Engineer: The target is the anti-sigma B factor antagonist, or stage II sporulation protein AA, of Nonomuraea solani, possibly just one domain. The site is mostly helical, and the binder is an antibody Fv, numbered sequentially along each chain.

Target: MVLDLGGLTFMDSTGLHVLLRVHGDVRRQGSFLHLAAVRDLPARLLQITEVWDALNIHPSTEAAITTLLDTQALIPRPRRLA

Starting binder: VH: QVQLQESGPGLVKPSETLSLTCTVSGYSITSGYRWNWIRQPFGKGLEWMGYINSRGSTNFNPSLKNRVTISRDTSKNQFSLKLSSVTAADTAVYYCARIELVGSLAYWGQGTTVTVSS VL: DIQMTQSPSSLSASVGDRVTITCRASQDIDHFLNWYQQKPGKAPKLLIYYTEFLESGVPSRFSGSGSGTDYTFTISSLQPEDIATYFCQQTGSSTSTFGGGTKLEIK

Predicted structure:
């Protein structure tokens, strides 16, 4: 699962709780949570709560999807449609 | 799989310095997380001693701050504890551990007993 | 420092019983509370992180709840392999502290 947090300028403990819930649910399904475009204040919260290093963090949604496809090795990199 | 293993002398004389090393396999100590020392005196609870993070910054328990040093050897993927001026009260099992989500400690070494005795 | 008061200090229960252990913090820790199981001669094992989330591979009979200063750990149906000492840990400040532990025995 990829979550784009580019529109999120602030995160508090309620947001952290939701994120940890999603993380747990995705892991129980045998998958991983990827975060993209995490802004300064949410990033600071994730770093001080030590969530940052446990999640798959990417600078953009495109970078996250590219990493996911490259990791699968069996899926060729798709061409962009015009 | 991430594994941590403590090593060092099991016997230390009073007033000397206790020195332990944690060897980490399966993950580079410079790639992330905080790398911790925790101790447990016999018949007592757990006491967090301090950590060194992936960038080499340290944080220590204020009750031990003047006596604790934590360092690392990145070429060997090891981090080490020094505790100066030890007394019998420092006799404990010493663990190394990695902090995970929200400060939780999911990966621990098996522990090493250090006895302070003349 | 945030002090953690864990109760009871020891507890005897029968297989199949519901077991409850509590931790109280000296100030609000906003769900930053983890639970550990420790068997004799072994390192602690993480069971629950952030009040309620089970660590991977931990049986569903273990659960946690709470908020503010008051937190509860529960075993819904005690099994023989659950004989251990249990600890809470607060991580709501830069200095982590542990509860005094609860020794759980089968009677």
């Amino acid at each position: 699962m990829v979550l784009d947090l580019g529109g999120l300028t602030f995160m508090d403990s309620t947001g952290l709780h939701v994120l940890l819930r999603v993380h747990g649910d995705v892991r129980r399904q045998g998958s991983f949570l990827h975060l993209a475009a995490v802004r300064d204040l949410p990033a600071r919260l994730l770093q001080i709560t030590e969530v940052w290093d446990a999640l798959n963090i990417h600078p953009s949604t495109e970078a996250a999807i590219t990493t996911l496809l490259d990791t699968q090795a069996l899926i060729p990199r798709p061409r962009r449609l015009a | 799989q991430v594994q941590l293993q403590e090593s060092g002398p099991g016997l230390v004389k009073p007033s000397e310095t206790l020195s332990l090393t944690c060897t980490v396999s399966g993950y580079s100590i410079t790639s992330g997380y905080r790398w911790n020392w925790i101790r447990q005196p016999f018949g007592k609870g757990l006491e967090w001693m301090g950590y060194i993070n992936s960038r080499g910054s340290t944080n220590f328990n204020p009750s031990l701050k003047n006596r604790v040093t934590i360092s690392r050897d990145t070429s060997k993927n090891q981090f080490s504890l020094k505790l100066s001026s030890v007394t019998a009260a420092d006799t404990a099992v010493y663990y190394c551990a990695r902090i995970e989500l929200v400060g939780s400690l999911a990966y621990w070494g098996q522990g090493t007993t250090v006895t302070v005795s003349s | 420092d945030i002090q953690m008061t864990q109760s009871p200090s020891s507890l005897s229960a029968s297989v199949g019983d519901r077991v409850t252990i509590t931790c109280r913090a000296s100030q609000d820790i906003d769900h930053f509370l983890n639970w550990y199981q420790q068997k004799p001669g072994k390192a602690p094992k993480l069971l629950i992180y952030y009040t309620e989330f089970l660590e991977s591979g931990v049986p569903s009979r273990f659960s946690g709840s709470g908020s503010g200063t008051d937190y509860t750990f529960t075993i819904s149906s005690l099994q023989p392999e659950d004989i251990a000492t249990y600890f809470c840990q607060q991580t709501g400040s830069s200095t982590s502290t542990f509860g005094g532990g609860t020794k759980l025995e089968i009677k």

Analyst: Every structure and binding effect here is a model's prediction, plausible but unmeasured.

Engineer: Heavy-chain Glu100 grazes target Glu50, and light-chain Phe53 rests against target His17, Leu20 and Arg21. Does Glu100Asp with Phe53Tyr disrupt association?

Analyst: Yes, predicted association is disrupted, and no reliable pose emerges. The added hydroxyl may suit that patch poorly, but either mutation could be responsible.

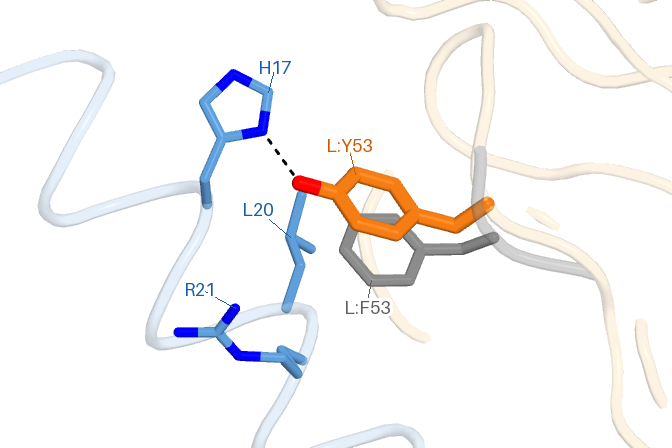
Light-chain Phe53Tyr near target His17, Leu20 and Arg21, with the old side chain gray, the new orange and target residues blue. Throughout, dashed lines are the polar contacts of just the one model drawn; the text counts only contacts that most of the models share.

Engineer: Heavy-chain Gly32 brushes target Asp53, and light-chain Tyr49 brushes target His23. Does Gly32Arg with Tyr49Arg reduce affinity?

Analyst: Yes, modelled affinity seems to decrease, with no dependable pose. Two long, charged side chains may be hard to accommodate.

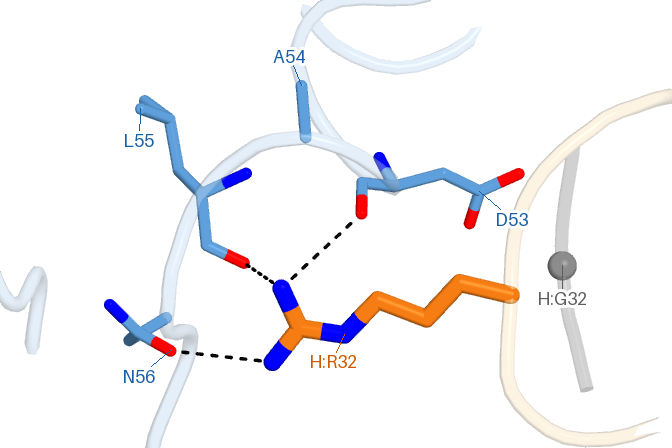
Heavy-chain Gly32Arg near target Asp53, Ala54, Leu55 and Asn56.

Engineer: Light-chain Glu52 touches and hydrogen-bonds to target His17, and salt-bridges target Arg21. Would a Glu52Asp mutant lose grip?

Analyst: Yes, its grip is expected to loosen. Aspartate keeps the charge with less reach, but the pose is too uncertain to show whether that matters.

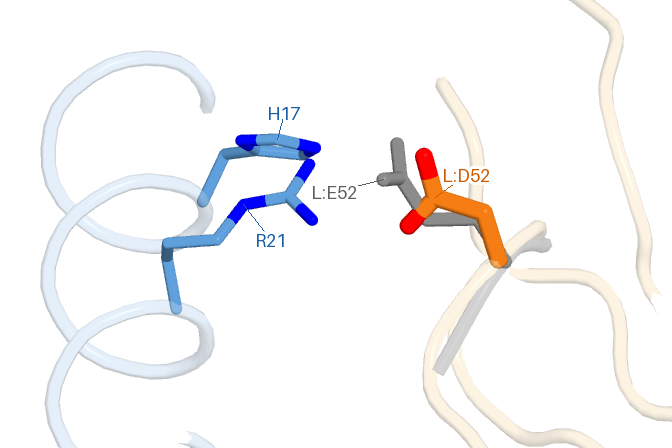
Light-chain Glu52Asp near target His17 and Arg21.

Engineer: Light-chain Phe32 lies against target Leu16 and Thr49, and light-chain Tyr50 against target Leu16, His17 and Leu20. How does binding shift with Phe32Val plus Tyr50Arg?

Analyst: Predicted binding shifts downward, leaving no trustworthy pose. Losing both rings probably uncovers the target's leucines.

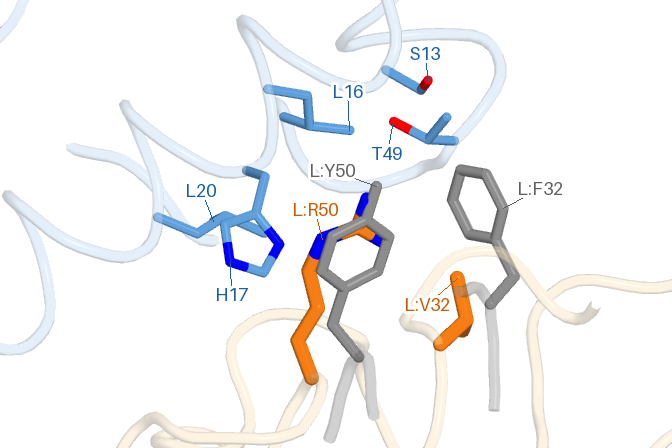
Light-chain Phe32Val and Tyr50Arg near target Leu16, His17, Leu20 and Thr49.

Engineer: Heavy-chain Tyr51 has no consistent target contact. What does Tyr51Lys do to affinity?

Analyst: It raises predicted affinity, and this mutant becomes the baseline. The lysine just reaches target Glu50, which loses its hydrogen bond to the heavy-chain Gly103 backbone. Attraction between opposite charges probably outweighs that loss.

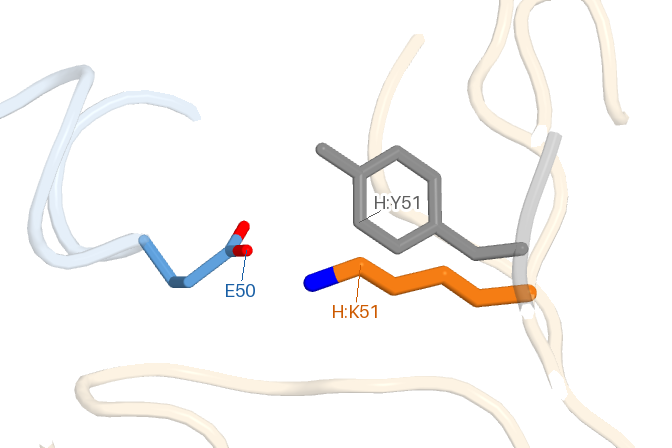
Heavy-chain Tyr51Lys near target Glu50.

Engineer: Heavy-chain Arg34 presses against target Glu50 in a salt bridge, while light-chain Tyr50 covers target Leu16, His17 and Leu20. Does Arg34Asn with Tyr50Phe disrupt association?

Analyst: No, modelled association is promoted, so both join the baseline. Light-chain Phe50 covers the same residues. Target Glu50 now hydrogen-bonds to heavy-chain Asn34, salt-bridges heavy-chain Lys51 and pairs backbones with heavy-chain Val102. Removing arginine may let lysine take over as the charge partner, though neither mutation is isolated.

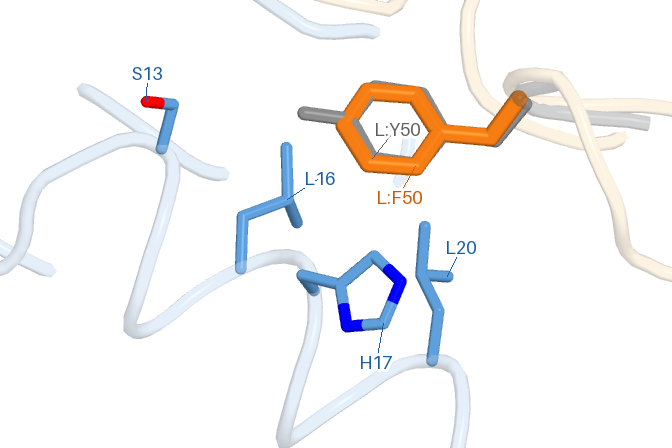
Light-chain Tyr50Phe near target Ser13, Leu16, His17 and Leu20.

Engineer: Light-chain Glu52 still bonds to target His17 and Arg21. On this baseline, does Glu52Asp reduce affinity?

Analyst: Yes, computed affinity seems to fall sharply. Aspartate keeps both bonds, but the heavy chain gains some packing while losing its Tyr33 hydrogen bond to the target's Asp53 backbone, its Ile99 contact with target Glu50 and its Leu101 contact with target Ala54. The shorter side chain may pull the binder out of position.

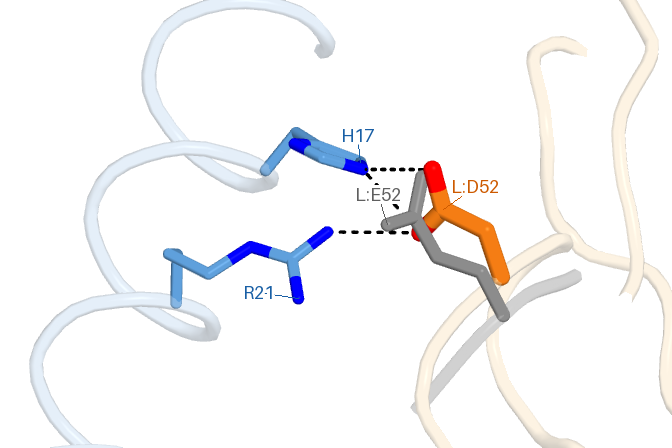
Light-chain Glu52Asp beside target His17 and Arg21.

Engineer: Heavy-chain Leu101 nestles against target Leu20, Val51 and Ala54. Would a Leu101Phe mutant lose grip?

Analyst: Yes, its predicted grip loosens. The ring keeps those neighbors and adds target His23 and Leu55, so the contacts alone don't explain it. The extra bulk may strain the fit.

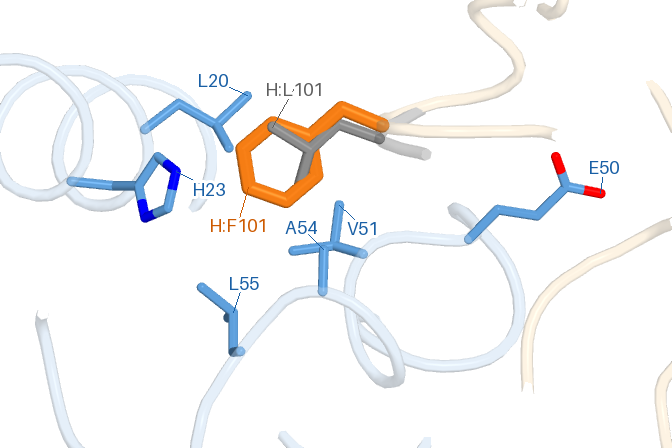
Heavy-chain Leu101Phe among target Leu20, His23, Val51, Ala54 and Leu55.

Engineer: Heavy-chain Tyr33 lies on target Asp53 and Ala54, hydrogen-bonding to Asp53 through both backbone and side chain. Heavy-chain Lys51 pairs with target Glu50. How does binding shift with Tyr33Lys plus Lys51Gln?

Analyst: It shifts far downward in the prediction, with no credible pose. Giving up the ring and the salt bridge together probably weakens two anchors.

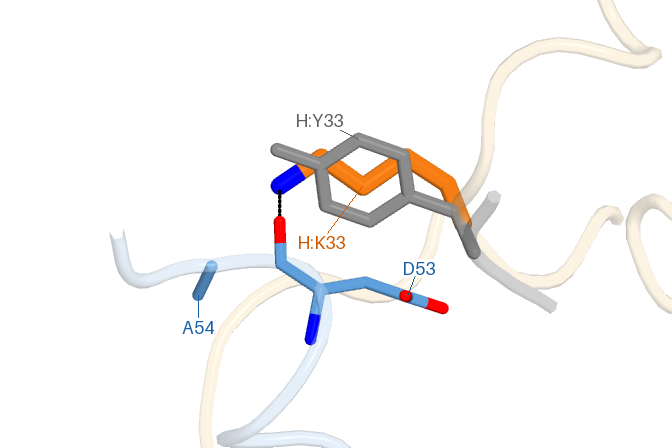
Heavy-chain Tyr33Lys near target Asp53 and Ala54.

Engineer: Heavy-chain Tyr33 holds target Asp53 and Ala54, and light-chain Phe53 spans target His17, Leu20 and Arg21. What does Tyr33Ile with Phe53Met do to affinity?

Analyst: It lowers modelled affinity. Isoleucine touches only target Asp53, without hydrogen bonds, and methionine only target Arg21. The rings seem to cover these surfaces better, though their contributions can't be separated.

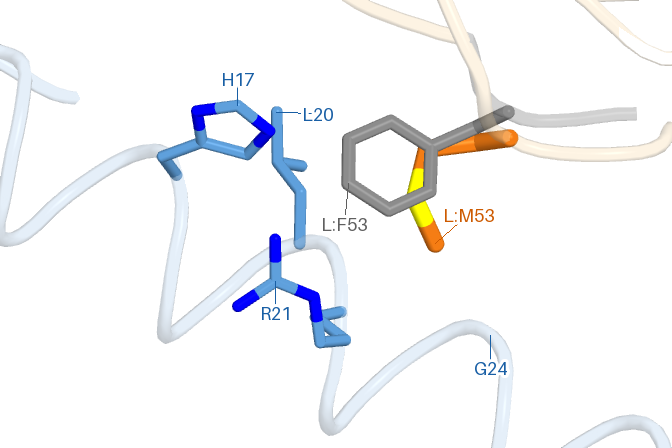
Light-chain Phe53Met near target His17, Leu20, Arg21 and Gly24.

Engineer: Light-chain Tyr49, in the framework, only skims target His23. Does Tyr49Phe disrupt association?

Analyst: Yes, predicted association is severely disrupted, and no reliable pose remains. So faint a contact doesn't explain why removing a hydroxyl costs so much.

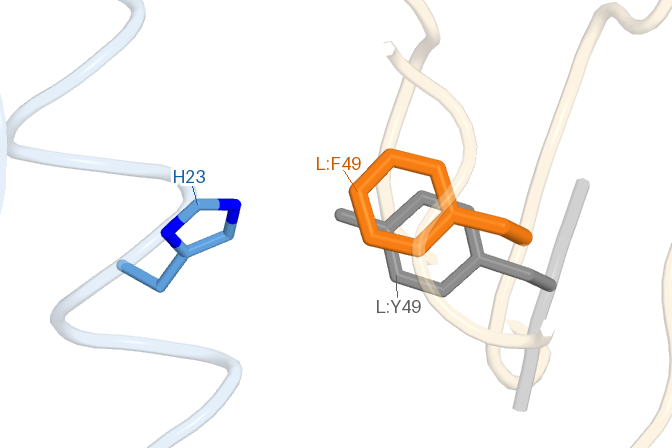
Light-chain Tyr49Phe near target His23.

Engineer: Heavy-chain Leu101 meets target Leu20, Val51 and Ala54, with light-chain Tyr49 beside target His23. Does Leu101Pro with Tyr49Thr reduce affinity?

Analyst: Yes, computed affinity seems to drop steeply, without a convincing pose. Proline could distort the binding loop and sacrifice hydrophobic packing, but the framework mutation may also contribute.

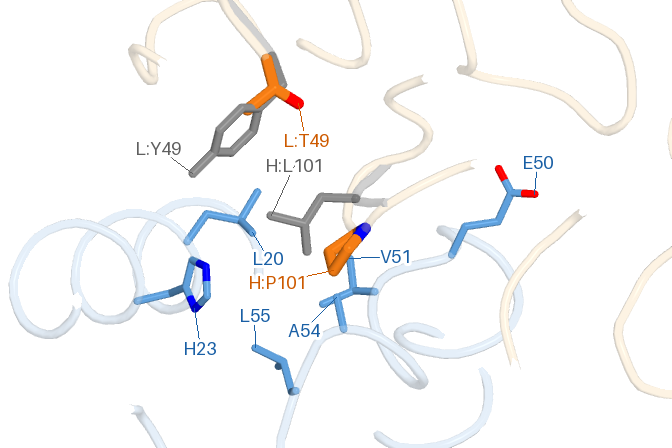
Heavy-chain Leu101Pro and light-chain Tyr49Thr laid onto the baseline pose, near target Leu20, His23, Val51 and Ala54.

Engineer: Heavy-chain Lys51 salt-bridges target Glu50. Would a Lys51Arg mutant lose grip?

Analyst: Yes, its grip is expected to loosen, although the bridge survives. Charge alone seems insufficient, and arginine's broader tip may fit less comfortably.

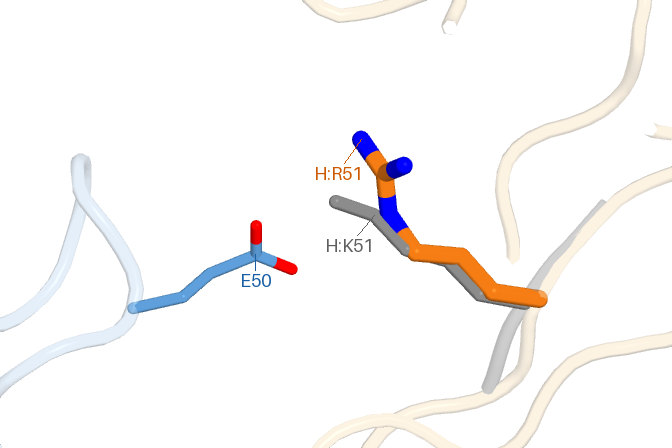
Heavy-chain Lys51Arg near target Glu50.

Engineer: Heavy-chain Ser104 has no stable target contact, and light-chain Glu52 bonds to target His17 and Arg21. How does binding shift with Ser104Ala plus Glu52Asp?

Analyst: Predicted binding shifts upward, and both enter the baseline. Aspartate keeps the hydrogen bond to target His17 but loses the salt bridge, while heavy-chain Asn34 gains packing against target Glu50. Glu52Asp alone fares badly on the same baseline, so Ser104Ala makes the difference. Alanine makes no steady target contact either, so it may act by shaping its loop.

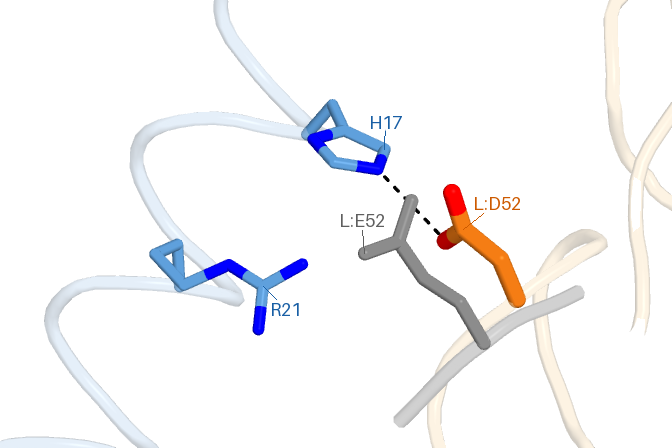
Light-chain Glu52Asp with target His17 and Arg21.

Engineer: Heavy-chain Ile99 leans on target Glu50. Heavy-chain Asn59 and light-chain Tyr49 and Ser93 currently lack steady target contacts. What do heavy-chain Asn59Asp and Ile99Val, with light-chain Tyr49Phe and Ser93Gly, do to affinity?

Analyst: They raise predicted affinity, and all four join the baseline. Valine still touches target Glu50, the others still lack steady contacts, and heavy-chain Val102 loses its backbone bond to that glutamate. These contacts don't explain the gain, and no single mutation can be credited. Tyr49Phe, costly alone earlier, appears tolerable in this setting.

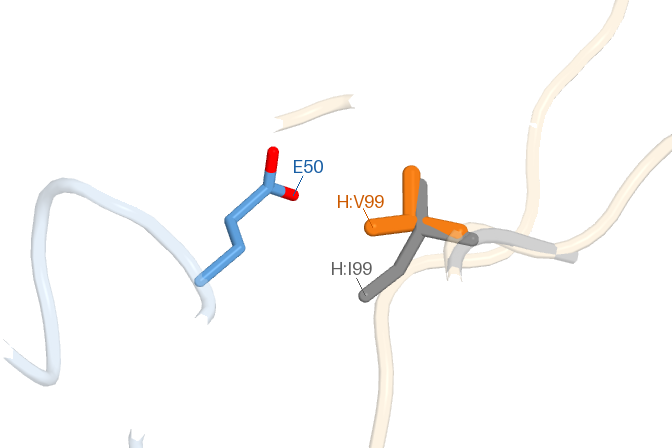
Heavy-chain Ile99Val near target Glu50.

Engineer: Heavy-chain Lys51 salt-bridges target Glu50, and heavy-chain Val99 sits against it. Does Lys51Tyr with Val99Thr disrupt association?

Analyst: Yes, modelled association is badly disrupted. Threonine keeps the contact and adds a hydrogen bond to target Glu50, but tyrosine makes no lasting contact, and a backbone bond from heavy-chain Gly103 to that glutamate, present again in the baseline, disappears. The new bond probably can't repay the lost charge pairing.

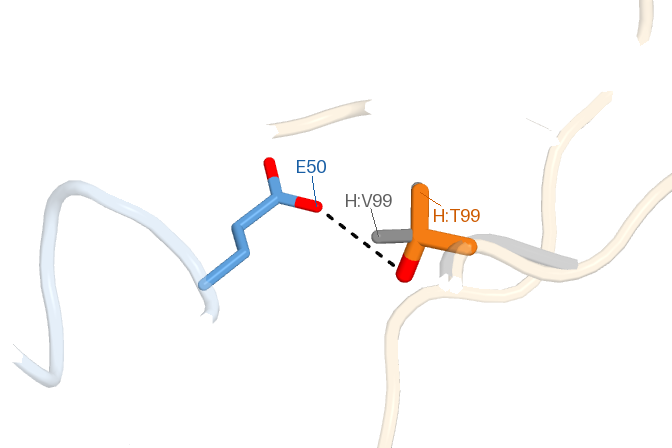
Heavy-chain Val99Thr near target Glu50.

Engineer: Which design comes out best overall?

Analyst: The current baseline, predicted to bind far better than the start, with moderate confidence in its interface. It carries heavy-chain Arg34Asn, Tyr51Lys, Asn59Asp, Ile99Val and Ser104Ala, and light-chain Tyr49Phe, Tyr50Phe, Glu52Asp and Ser93Gly.

Final binder: VH: QVQLQESGPGLVKPSETLSLTCTVSGYSITSGYNWNWIRQPFGKGLEWMGKINSRGSTDFNPSLKNRVTISRDTSKNQFSLKLSSVTAADTAVYYCARVELVGALAYWGQGTTVTVSS VL: DIQMTQSPSSLSASVGDRVTITCRASQDIDHFLNWYQQKPGKAPKLLIFFTDFLESGVPSRFSGSGSGTDYTFTISSLQPEDIATYFCQQTGGSTSTFGGGTKLEIK

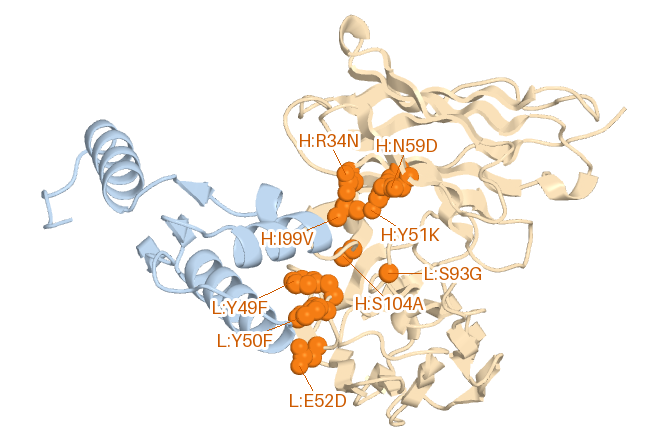
The final complex, with the target pale blue, the binder pale orange and mutated side chains as orange spheres.

Engineer: What does this target want from a binder?

Analyst: The predictions favor surrounding the target's loop residue Glu50 with heavy-chain partners: Lys51 for charge, Asn34 for a hydrogen bond and a nonpolar side chain at 99. They also favor heavy-chain Tyr33 on target Asp53, and the moderate bulk of heavy-chain Leu101 against target Leu20, Val51 and Ala54. The backbones of heavy-chain Val102 and Gly103 bond to target Thr49 and Glu50.

On the light chain, they favor aromatic rings at 32, 50 and 53 over the target's Leu16 to Arg21 stretch, with light-chain Asp30 and Asp52 hydrogen-bonding to target Ser13 and His17.

They discourage trading those rings for nonaromatic side chains, enlarging heavy-chain Leu101 or replacing heavy-chain Lys51, even with arginine. Light-chain Asp52 is favored only alongside heavy-chain Ala104, and light-chain Phe49 only among other mutations, so even conservative substitutions need judging in context.